Designing a nanobody against nucleoid-associated protein WPS_00290

Our starting design is this nanobody: EVQLVESGGGVVQPGGSLRLSCAASGFTSTTLISYWYRQAAGIERELIASINGGGNTEYADSVKGRFTISRDNSENTMYLQMNSLRAEDTGLYYCVKIILNPGPFGKWGMSLHWGQGTLVTVSS

Its target is nucleoid-associated protein WPS_00290: MNQAQMMQQMRKMQQEMARIQEELANTVVEGSASGGLVTVGITGEFQVKKVTIKPDAVDPDDVETLEDLLVVALNDALGKVQALSSQKMGALTGGLKIPGM

Computed backbone of the complex, before any changes:
Amino acid sequence: MNQAQMMQQMRKMQQEMARIQEELANTVVEGSASGGLVTVGITGEFQVKKVTIKPDAVDPDDVETLEDLLVVALNDALGKVQALSSQKMGALTGGLKIPGM
Amino acid sequence: EVQLVESGGGVVQPGGSLRLSCAASGFTSTTLISYWYRQAAGIERELIASINGGGNTEYADSVKGRFTISRDNSENTMYLQMNSLRAEDTGLYYCVKIILNPGPFGKWGMSLHWGQGTLVTVSS
Repeated sequence: MNQAQMMQQMRKMQQEMARIQEELANTVVEGSASGGLVTVGITGEFQVKKVTIKPDAVDPDDVETLEDLLVVALNDALGKVQALSSQKMGALTGGLKIPGM
Repeated sequence: EVQLVESGGGVVQPGGSLRLSCAASGFTSTTLISYWYRQAAGIERELIASINGGGNTEYADSVKGRFTISRDNSENTMYLQMNSLRAEDTGLYYCVKIILNPGPFGKWGMSLHWGQGTLVTVSS
């Protein structure tokens, strides 16, 4: 096997990485606080897509509690996205085989 | 900065053995695949062995049964055990790695790195 064959193998791995990256960009991961009173949807590329706040989470006399719930939901979503991204990309280390390619 | 440092080269008689090492540093992510290349005088660099993250290996026909690529449980050190050495095995042996790198906003990158080489001379 020569250097040209190595570069072809790298291109195949780059194509698979790009496919996984696109999959992550189109995947929405949900974080939540207080059993779903506040939920946040974030993509695998950290784009916030949706925030859902149940009316029970809203008290005009206690905005600080809602702010805290948002922080919790956001951090939950961020942690899940980081875990998902690492898991999906980690599959590349398992010996990527591209049949017939 | 990713750095690959080879060691273990030297002068050995035909039929002898050497064990090459490749120490990797300067990255916080995962090696996807590692290679040993060699370059003999007047010949382009040739791949002699590879090992991926899952432990799958491949070898050039010219070294099958004589050379063994391996790594420790960390991904920081890779080895090439060379047995039954022949004069045609003389050359500069390179460690090569393809590394997966996390980037900003959940995006990932991939980079290829070469070591400086360790010289193996098989001579009577």

The binder lies against methionine-rich helices. Its CDR3 loop covers target M10, M13, M17 and M89, CDR1 and CDR2 reach target T93, and framework aromatics rest on target M6. Numbering is sequential along each chain, with no antibody scheme, and residues are the binder's unless marked as the target's.

Every structure and outcome here is a computed prediction, with no laboratory measurement behind it. Each step is made on the best design so far and compared with it.

1. G54 hydrogen-bonds to target T93, backbone to backbone, while W108 lies against target M17, S86 and M89 and bonds to target Q21 and S85. Do G54S and W108S strengthen the predicted hold? Result: No, it gets far weaker. Both backbone bonds survive, but the tryptophan's side-chain contacts vanish, along with L100's packing. Removing the large ring probably hollows out a shared hydrophobic patch.

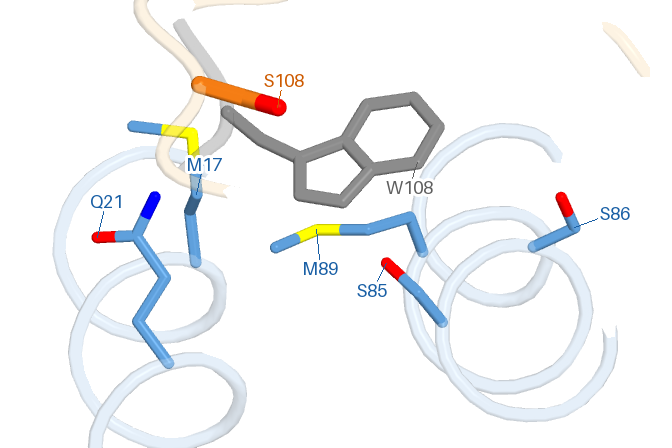
W108S beside target M17, Q21, S85 and M89, with the old side chain gray, the new one orange and target residues blue. These views use one predicted model apiece and draw its polar contacts as dashes; the discussion ignores those that don't recur across predictions.

2. Y35 rests on target M6 and hydrogen-bonds to target Q9, and K107 forms a salt bridge with target E45. What's the predicted binding outcome of Y35L with K107R? Result: A reduction. Arginine keeps the salt bridge, but L35 exchanges both partners for target I98. Leucine has neither ring nor hydroxyl, which may account for the loss.

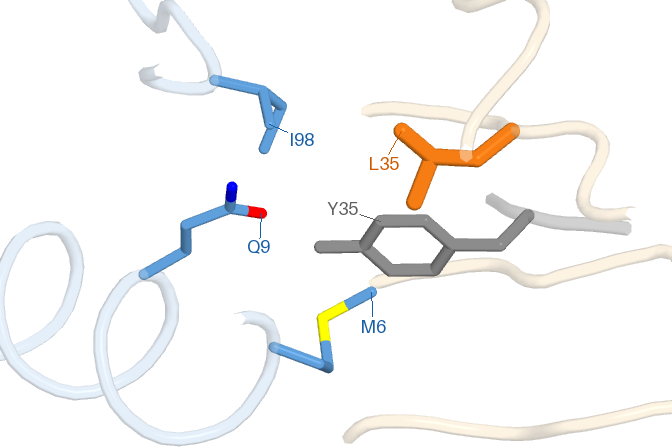
Y35L with target M6, Q9 and I98.

3. N52 and N56 only graze the region around target G94. What's the effect of N52G and N56R on modelled binding? Result: Neutral. Neither new residue finds a steady partner, and G53 loses its backbone bond to target T93. This edge seems tolerant, but neither substitution is kept.

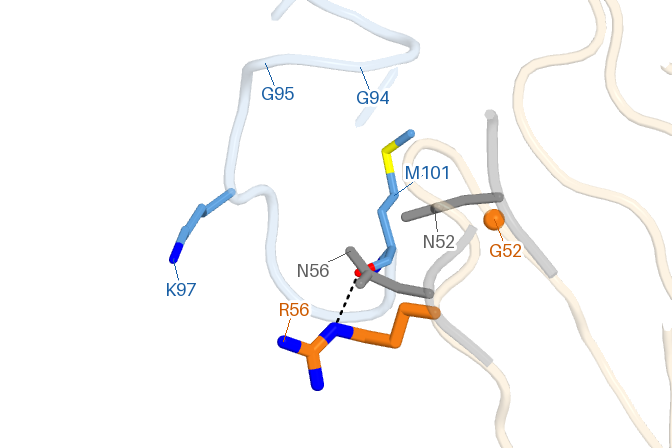
N52G and N56R near target G94, G95, K97 and M101.

4. Binder I98 sits on target M10 and M13, while F105 brushes target E45 and F46. Do I98L and F105L tighten the modelled grip? Result: No, it weakens. L105 remains peripheral, L98 loses target M13, and V96, L100 and M110 each give up a methionine contact. Moving the branch point at position 98 plausibly disturbs its neighbours.

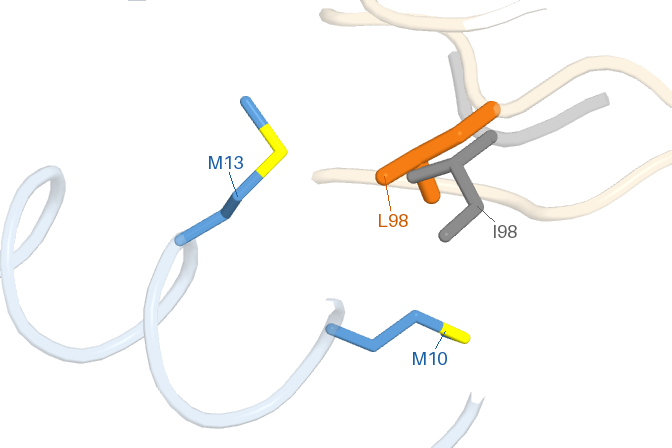
I98L with target M10 and M13.

5. L100 nestles among target M17, M89 and L92, and K107 pairs with target E45. What's the computed binding outcome of L100V with K107N? Result: A reduction. Valine makes only faint contact, the salt bridge disappears, and W108 loses its bond to target S85. Both replacements appear too short, and asparagine also lacks the charge.

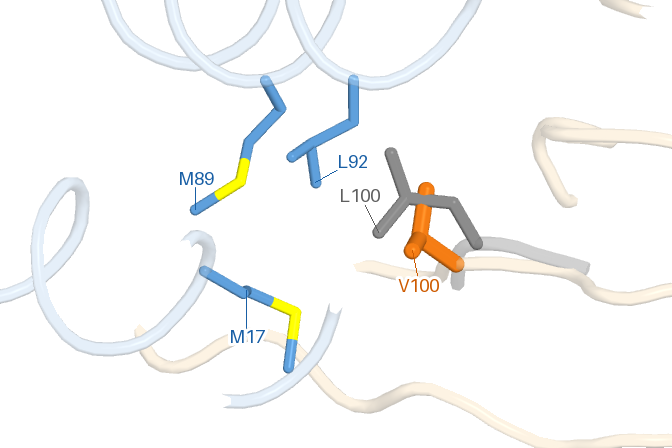
L100V with target M17, M89 and L92.

6. E58 hardly reaches target M1, whereas binder I98 presses on target M10 and M13. What's the effect of E58K and I98V on predicted binding? Result: Negative. K58 has no stable partner. V98 keeps both methionines, though V96 loses target M6. Thinner packing or the charge reversal could be responsible; the contacts do not settle which.

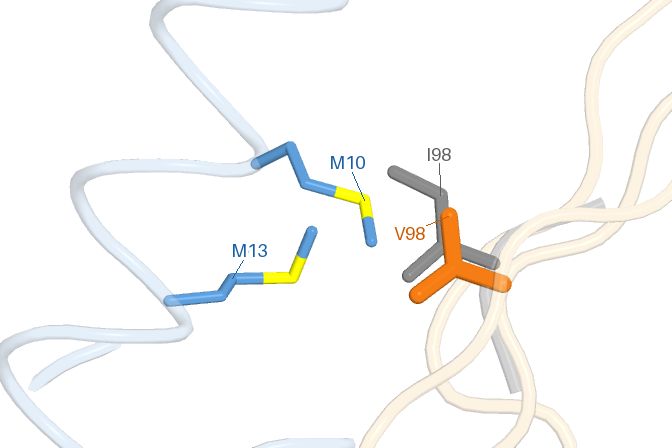
I98V with target M10 and M13.

7. Y35 engages target M6 and Q9, and the backbone of G106 hydrogen-bonds to target Q21. Do Y35F and G106R strengthen predicted binding? Result: No, it gets much weaker. The binder can no longer be placed reliably, so any reason is tentative. Phenylalanine lacks the bonding hydroxyl, and arginine may crowd a turn suited to glycine.

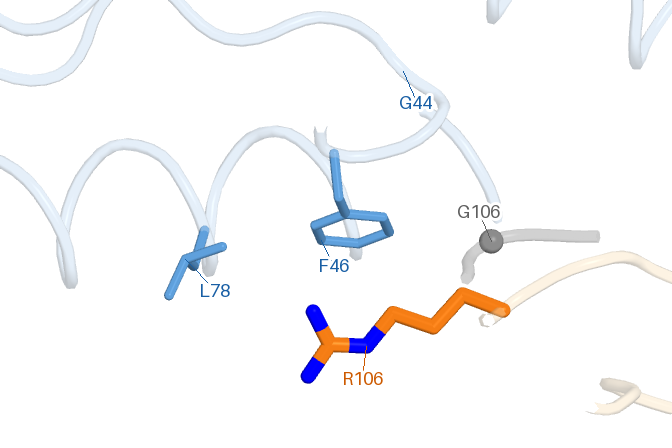
G106R with target G44, F46 and L78.

8. G53 bonds to the backbone of target T93, and W108 spans target M17, S86 and M89. What's the modelled binding outcome of G53Q with W108T? Result: A large reduction. No dependable arrangement emerges from which to read contacts. As in step 1, a small polar residue probably cannot fill the tryptophan's space, though losing glycine may also hurt.

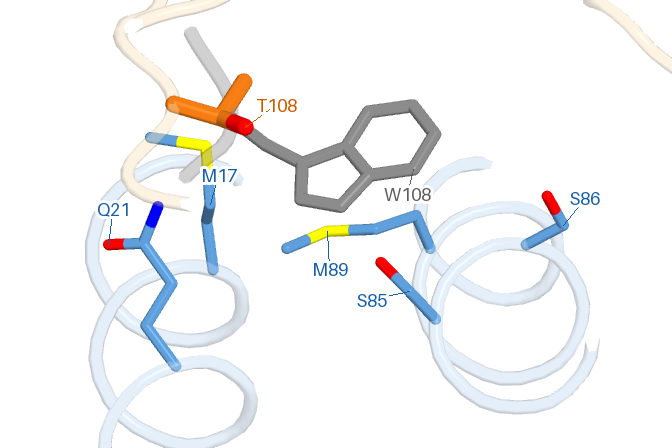
W108T with target M17, Q21, S85 and M89.

9. G109 skims target M17, and S111 skims target M10. What's the effect of G109Q and S111Q on computed binding? Result: Neutral. Both glutamines stay at the margin, although W108 loses its packing on target M17. There seems to be spare room here. The starting design remains the best design so far.

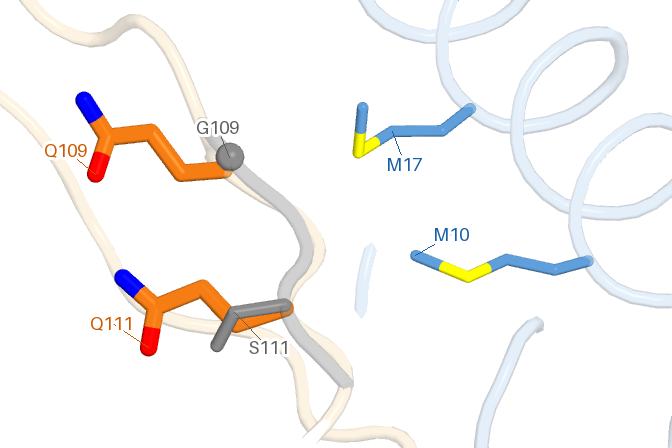
G109Q and S111Q with target M10 and M17.

10. K107 pairs with target E45, while L112 covers target M6 and M10. Do K107V and L112I strengthen the expected hold? Result: No, it gets weaker. The salt bridge goes, and both I112 and V96 come away from target M6. Lost charge pairing and altered branching may each contribute.

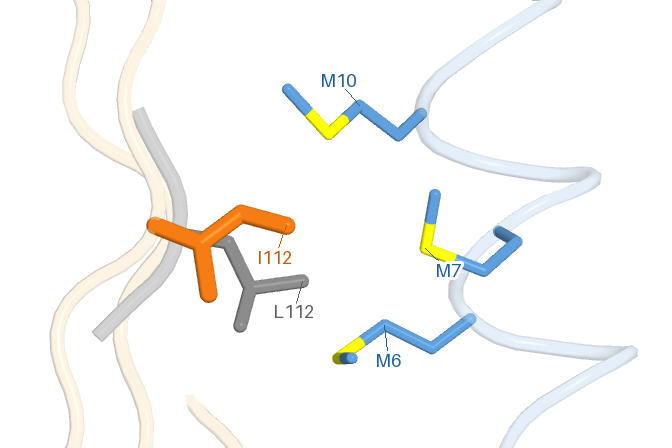
L112I with target M6, M7 and M10.

11. Y35 and L112 share target M6 and also meet target Q9 and M10, respectively. What's the predicted binding outcome of Y35S with L112W? Result: A reduction. S35 loses steady contact, W112 keeps only target M10, and nearby methionine packing thins. New contacts from N52 and E58 apparently cannot make up for this.

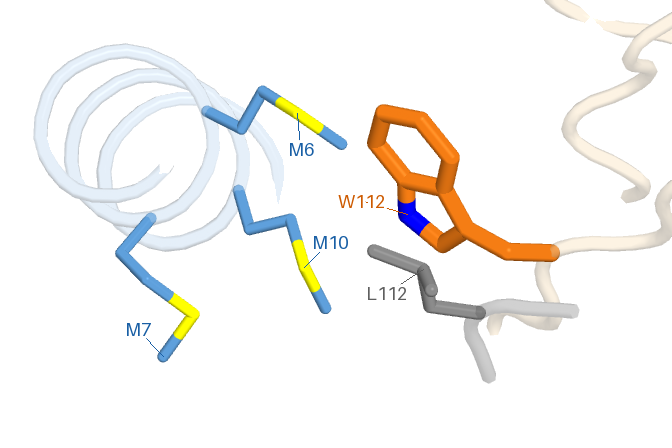
L112W with target M6, M7 and M10.

12. G53 and G106 use their backbones to bond with target T93 and Q21, respectively. What's the effect of G53E and G106P on modelled binding? Result: Strongly negative. The binder's placement becomes too uncertain to interpret. Glycine permits backbone angles that other residues resist, proline especially, so either loop may be distorted.

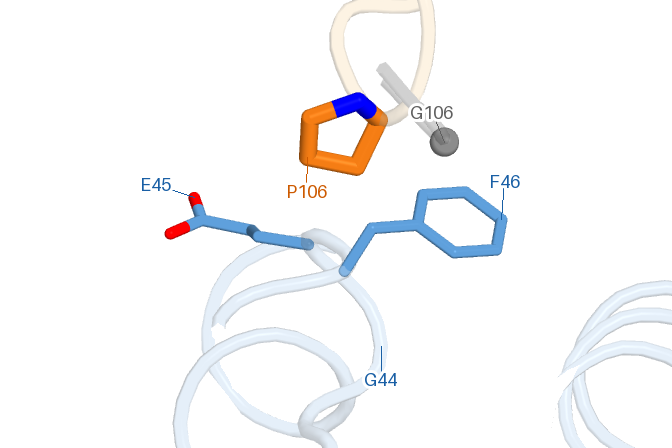
G106P with target G44, E45 and F46.

13. N52 lightly touches target T93 to G95, and binder I98 rests on target M10 and M13. Do N52L and I98M strengthen computed binding? Result: No, it weakens. L52 gains target M101, but M98 loses target M13, while G53, V96 and W108 also shed contacts. With steps 4 and 6, this suggests isoleucine's particular shape suits position 98.

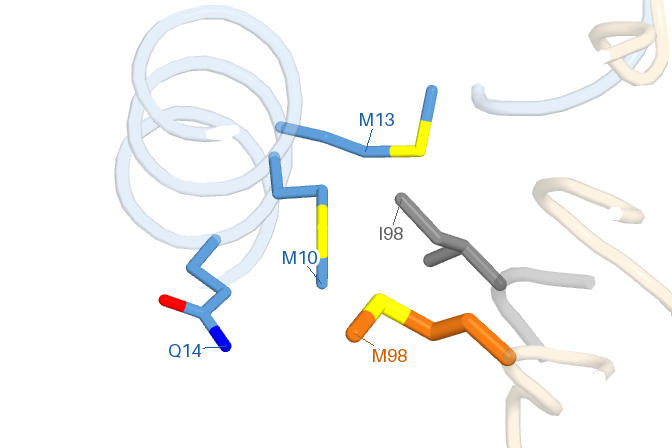
I98M with target M10, M13 and Q14.

14. I33 leans on target M13, and N56 grazes target G94. What's the predicted binding outcome of I33K with N56Y? Result: An improvement. K33 keeps target M13, packs against target M101, and hydrogen-bonds to that residue's backbone and to target Q9. Y56 merely brushes target M101. Lysine's greasy stem and polar tip may suit this mixed surface, though neither substitution is tested alone. Both are carried forward.

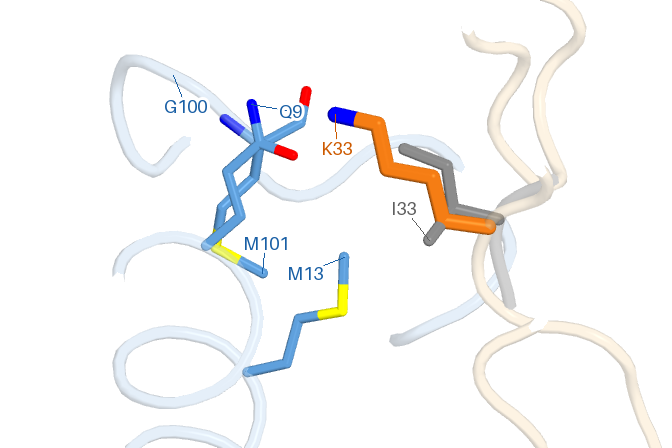
I33K with target Q9, M13, G100 and M101.

15. K33 now engages target Q9, M13 and M101, while W108 lies on target M17, S86 and M89. What's the effect of K33I and W108Y on expected binding? Result: Negative. I33 lacks lysine's hydrogen bonds. Y108 preserves most tryptophan contacts but loses target S86, and G106 releases target Q21. Either the reversal or the smaller ring could explain the drop.

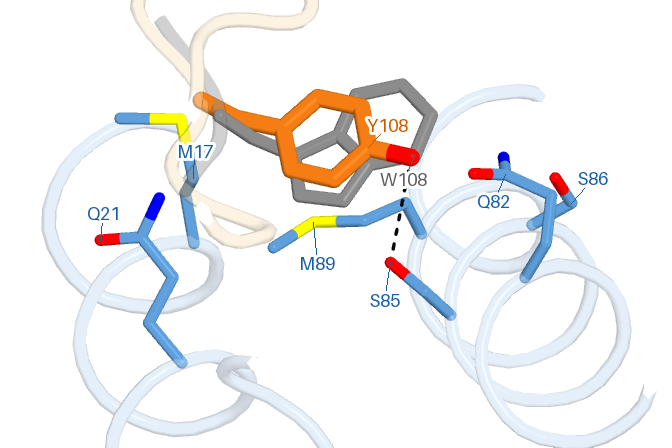
W108Y with target M17, Q21, S85, S86 and M89.

16. In the best design so far, T30 rests on target T93 and G109 skims target M17. Do T30R and G109Y strengthen the predicted hold? Result: Yes, they strengthen it. The new residues touch the same partners much as before, while G53 and G54 lose their backbone bonds to target T93. The contacts do not explain the gain. Both substitutions are carried forward.

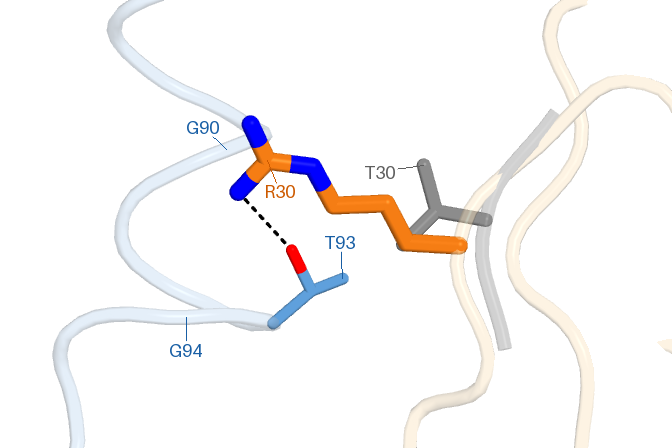
T30R with target G90, T93 and G94.

17. K33 contacts target Q9, M13 and M101, and G53 now only brushes target T93 and G94. What's the modelled binding outcome of K33R with G53L? Result: A reduction. R33 still hydrogen-bonds but loses target M13. L53 settles on target T93, which R30 and L32 both lose, and L32 also leaves target L92. The added bulk may displace CDR1.

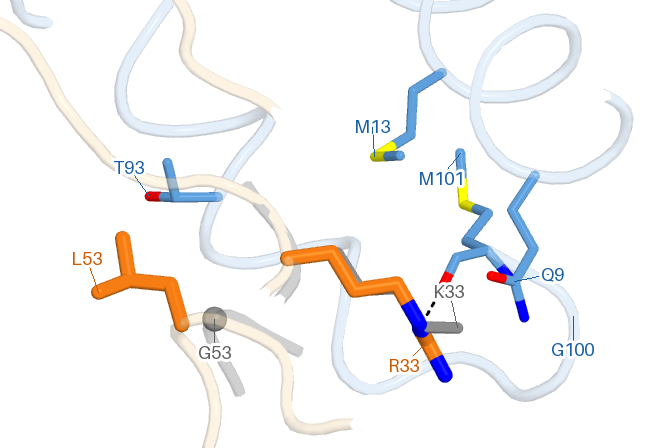
K33R and G53L with target Q9, M13, T93 and M101.

18. F105 grazes target E45 and F46, while K107 lies along target Q21 and pairs with target E45. What's the effect of F105K and K107Q on predicted binding? Result: Negative. The salt bridge goes, as does a bond from N52 to target M101, although the backbone bonds to target T93 return. K105 stays peripheral, so a nearby charge seems unable to replace K107.

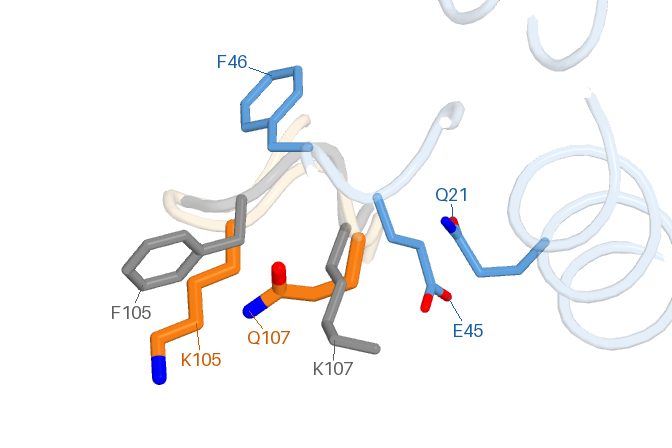
K107Q and F105K with target Q21, E45 and F46.

19. R30 rests on target T93, and L32 bridges target M13, L92 and T93. Do R30N and L32T strengthen computed binding? Result: No, it gets weaker. N30 has no lasting contact, and T32 scarcely reaches target T93. These shorter polar side chains probably leave the hydrophobic surface between the helices uncovered.

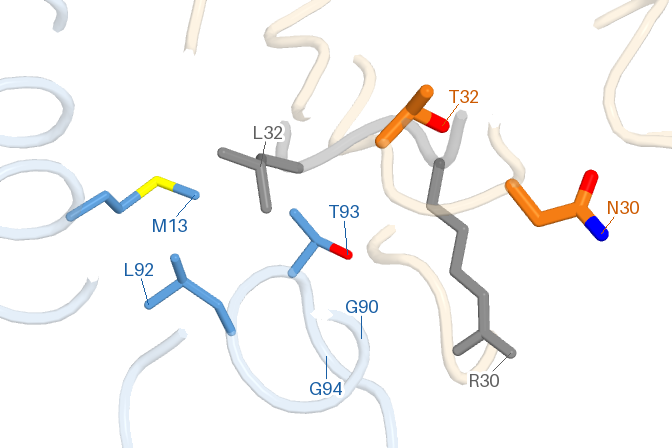
L32T and R30N with target M13, L92 and T93.

The best design overall comes from step 16. It carries T30R, I33K, N56Y and G109Y and is predicted to bind better than the start, with a confidently modelled interface.

Its sequence is: EVQLVESGGGVVQPGGSLRLSCAASGFTSRTLKSYWYRQAAGIERELIASINGGGYTEYADSVKGRFTISRDNSENTMYLQMNSLRAEDTGLYYCVKIILNPGPFGKWYMSLHWGQGTLVTVSS

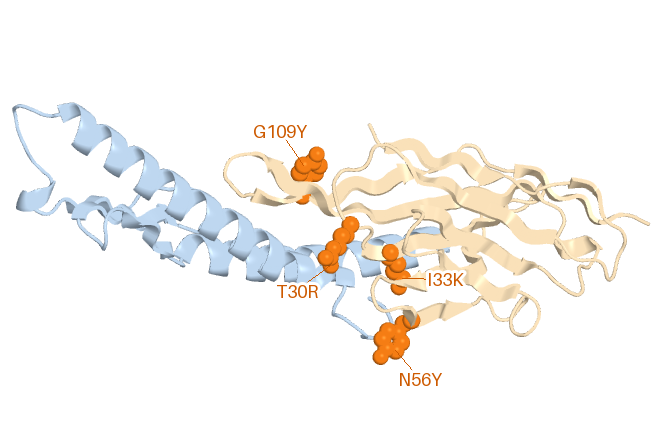
The whole final complex, with the target pale blue, the binder pale orange and side chains that differ from the start as orange spheres.

So what does this target want from a binder? Because the substitutions come in pairs, lessons about single positions are inferences. The predictions favor closely fitted hydrophobic side chains over the target's methionines: isoleucine at binder position 98, leucine at 32, 100 and 112, and tryptophan at 108. Y37, V96, M110 and W114 complete that surface, though they are never varied.

Around this core, the predictions favor polar groups with enough reach: Y35 and K33 for target Q9, and K107 for target E45. They also favor R30 together with Y109, for reasons the contacts leave open, and accommodate larger residues at peripheral positions 56 and 111.

They argue against shrinking or reshaping the core side chains, removing the charge at 107, and replacing glycine at 53 or 106. On this surface, even a conservative substitution can come with a loss of predicted binding.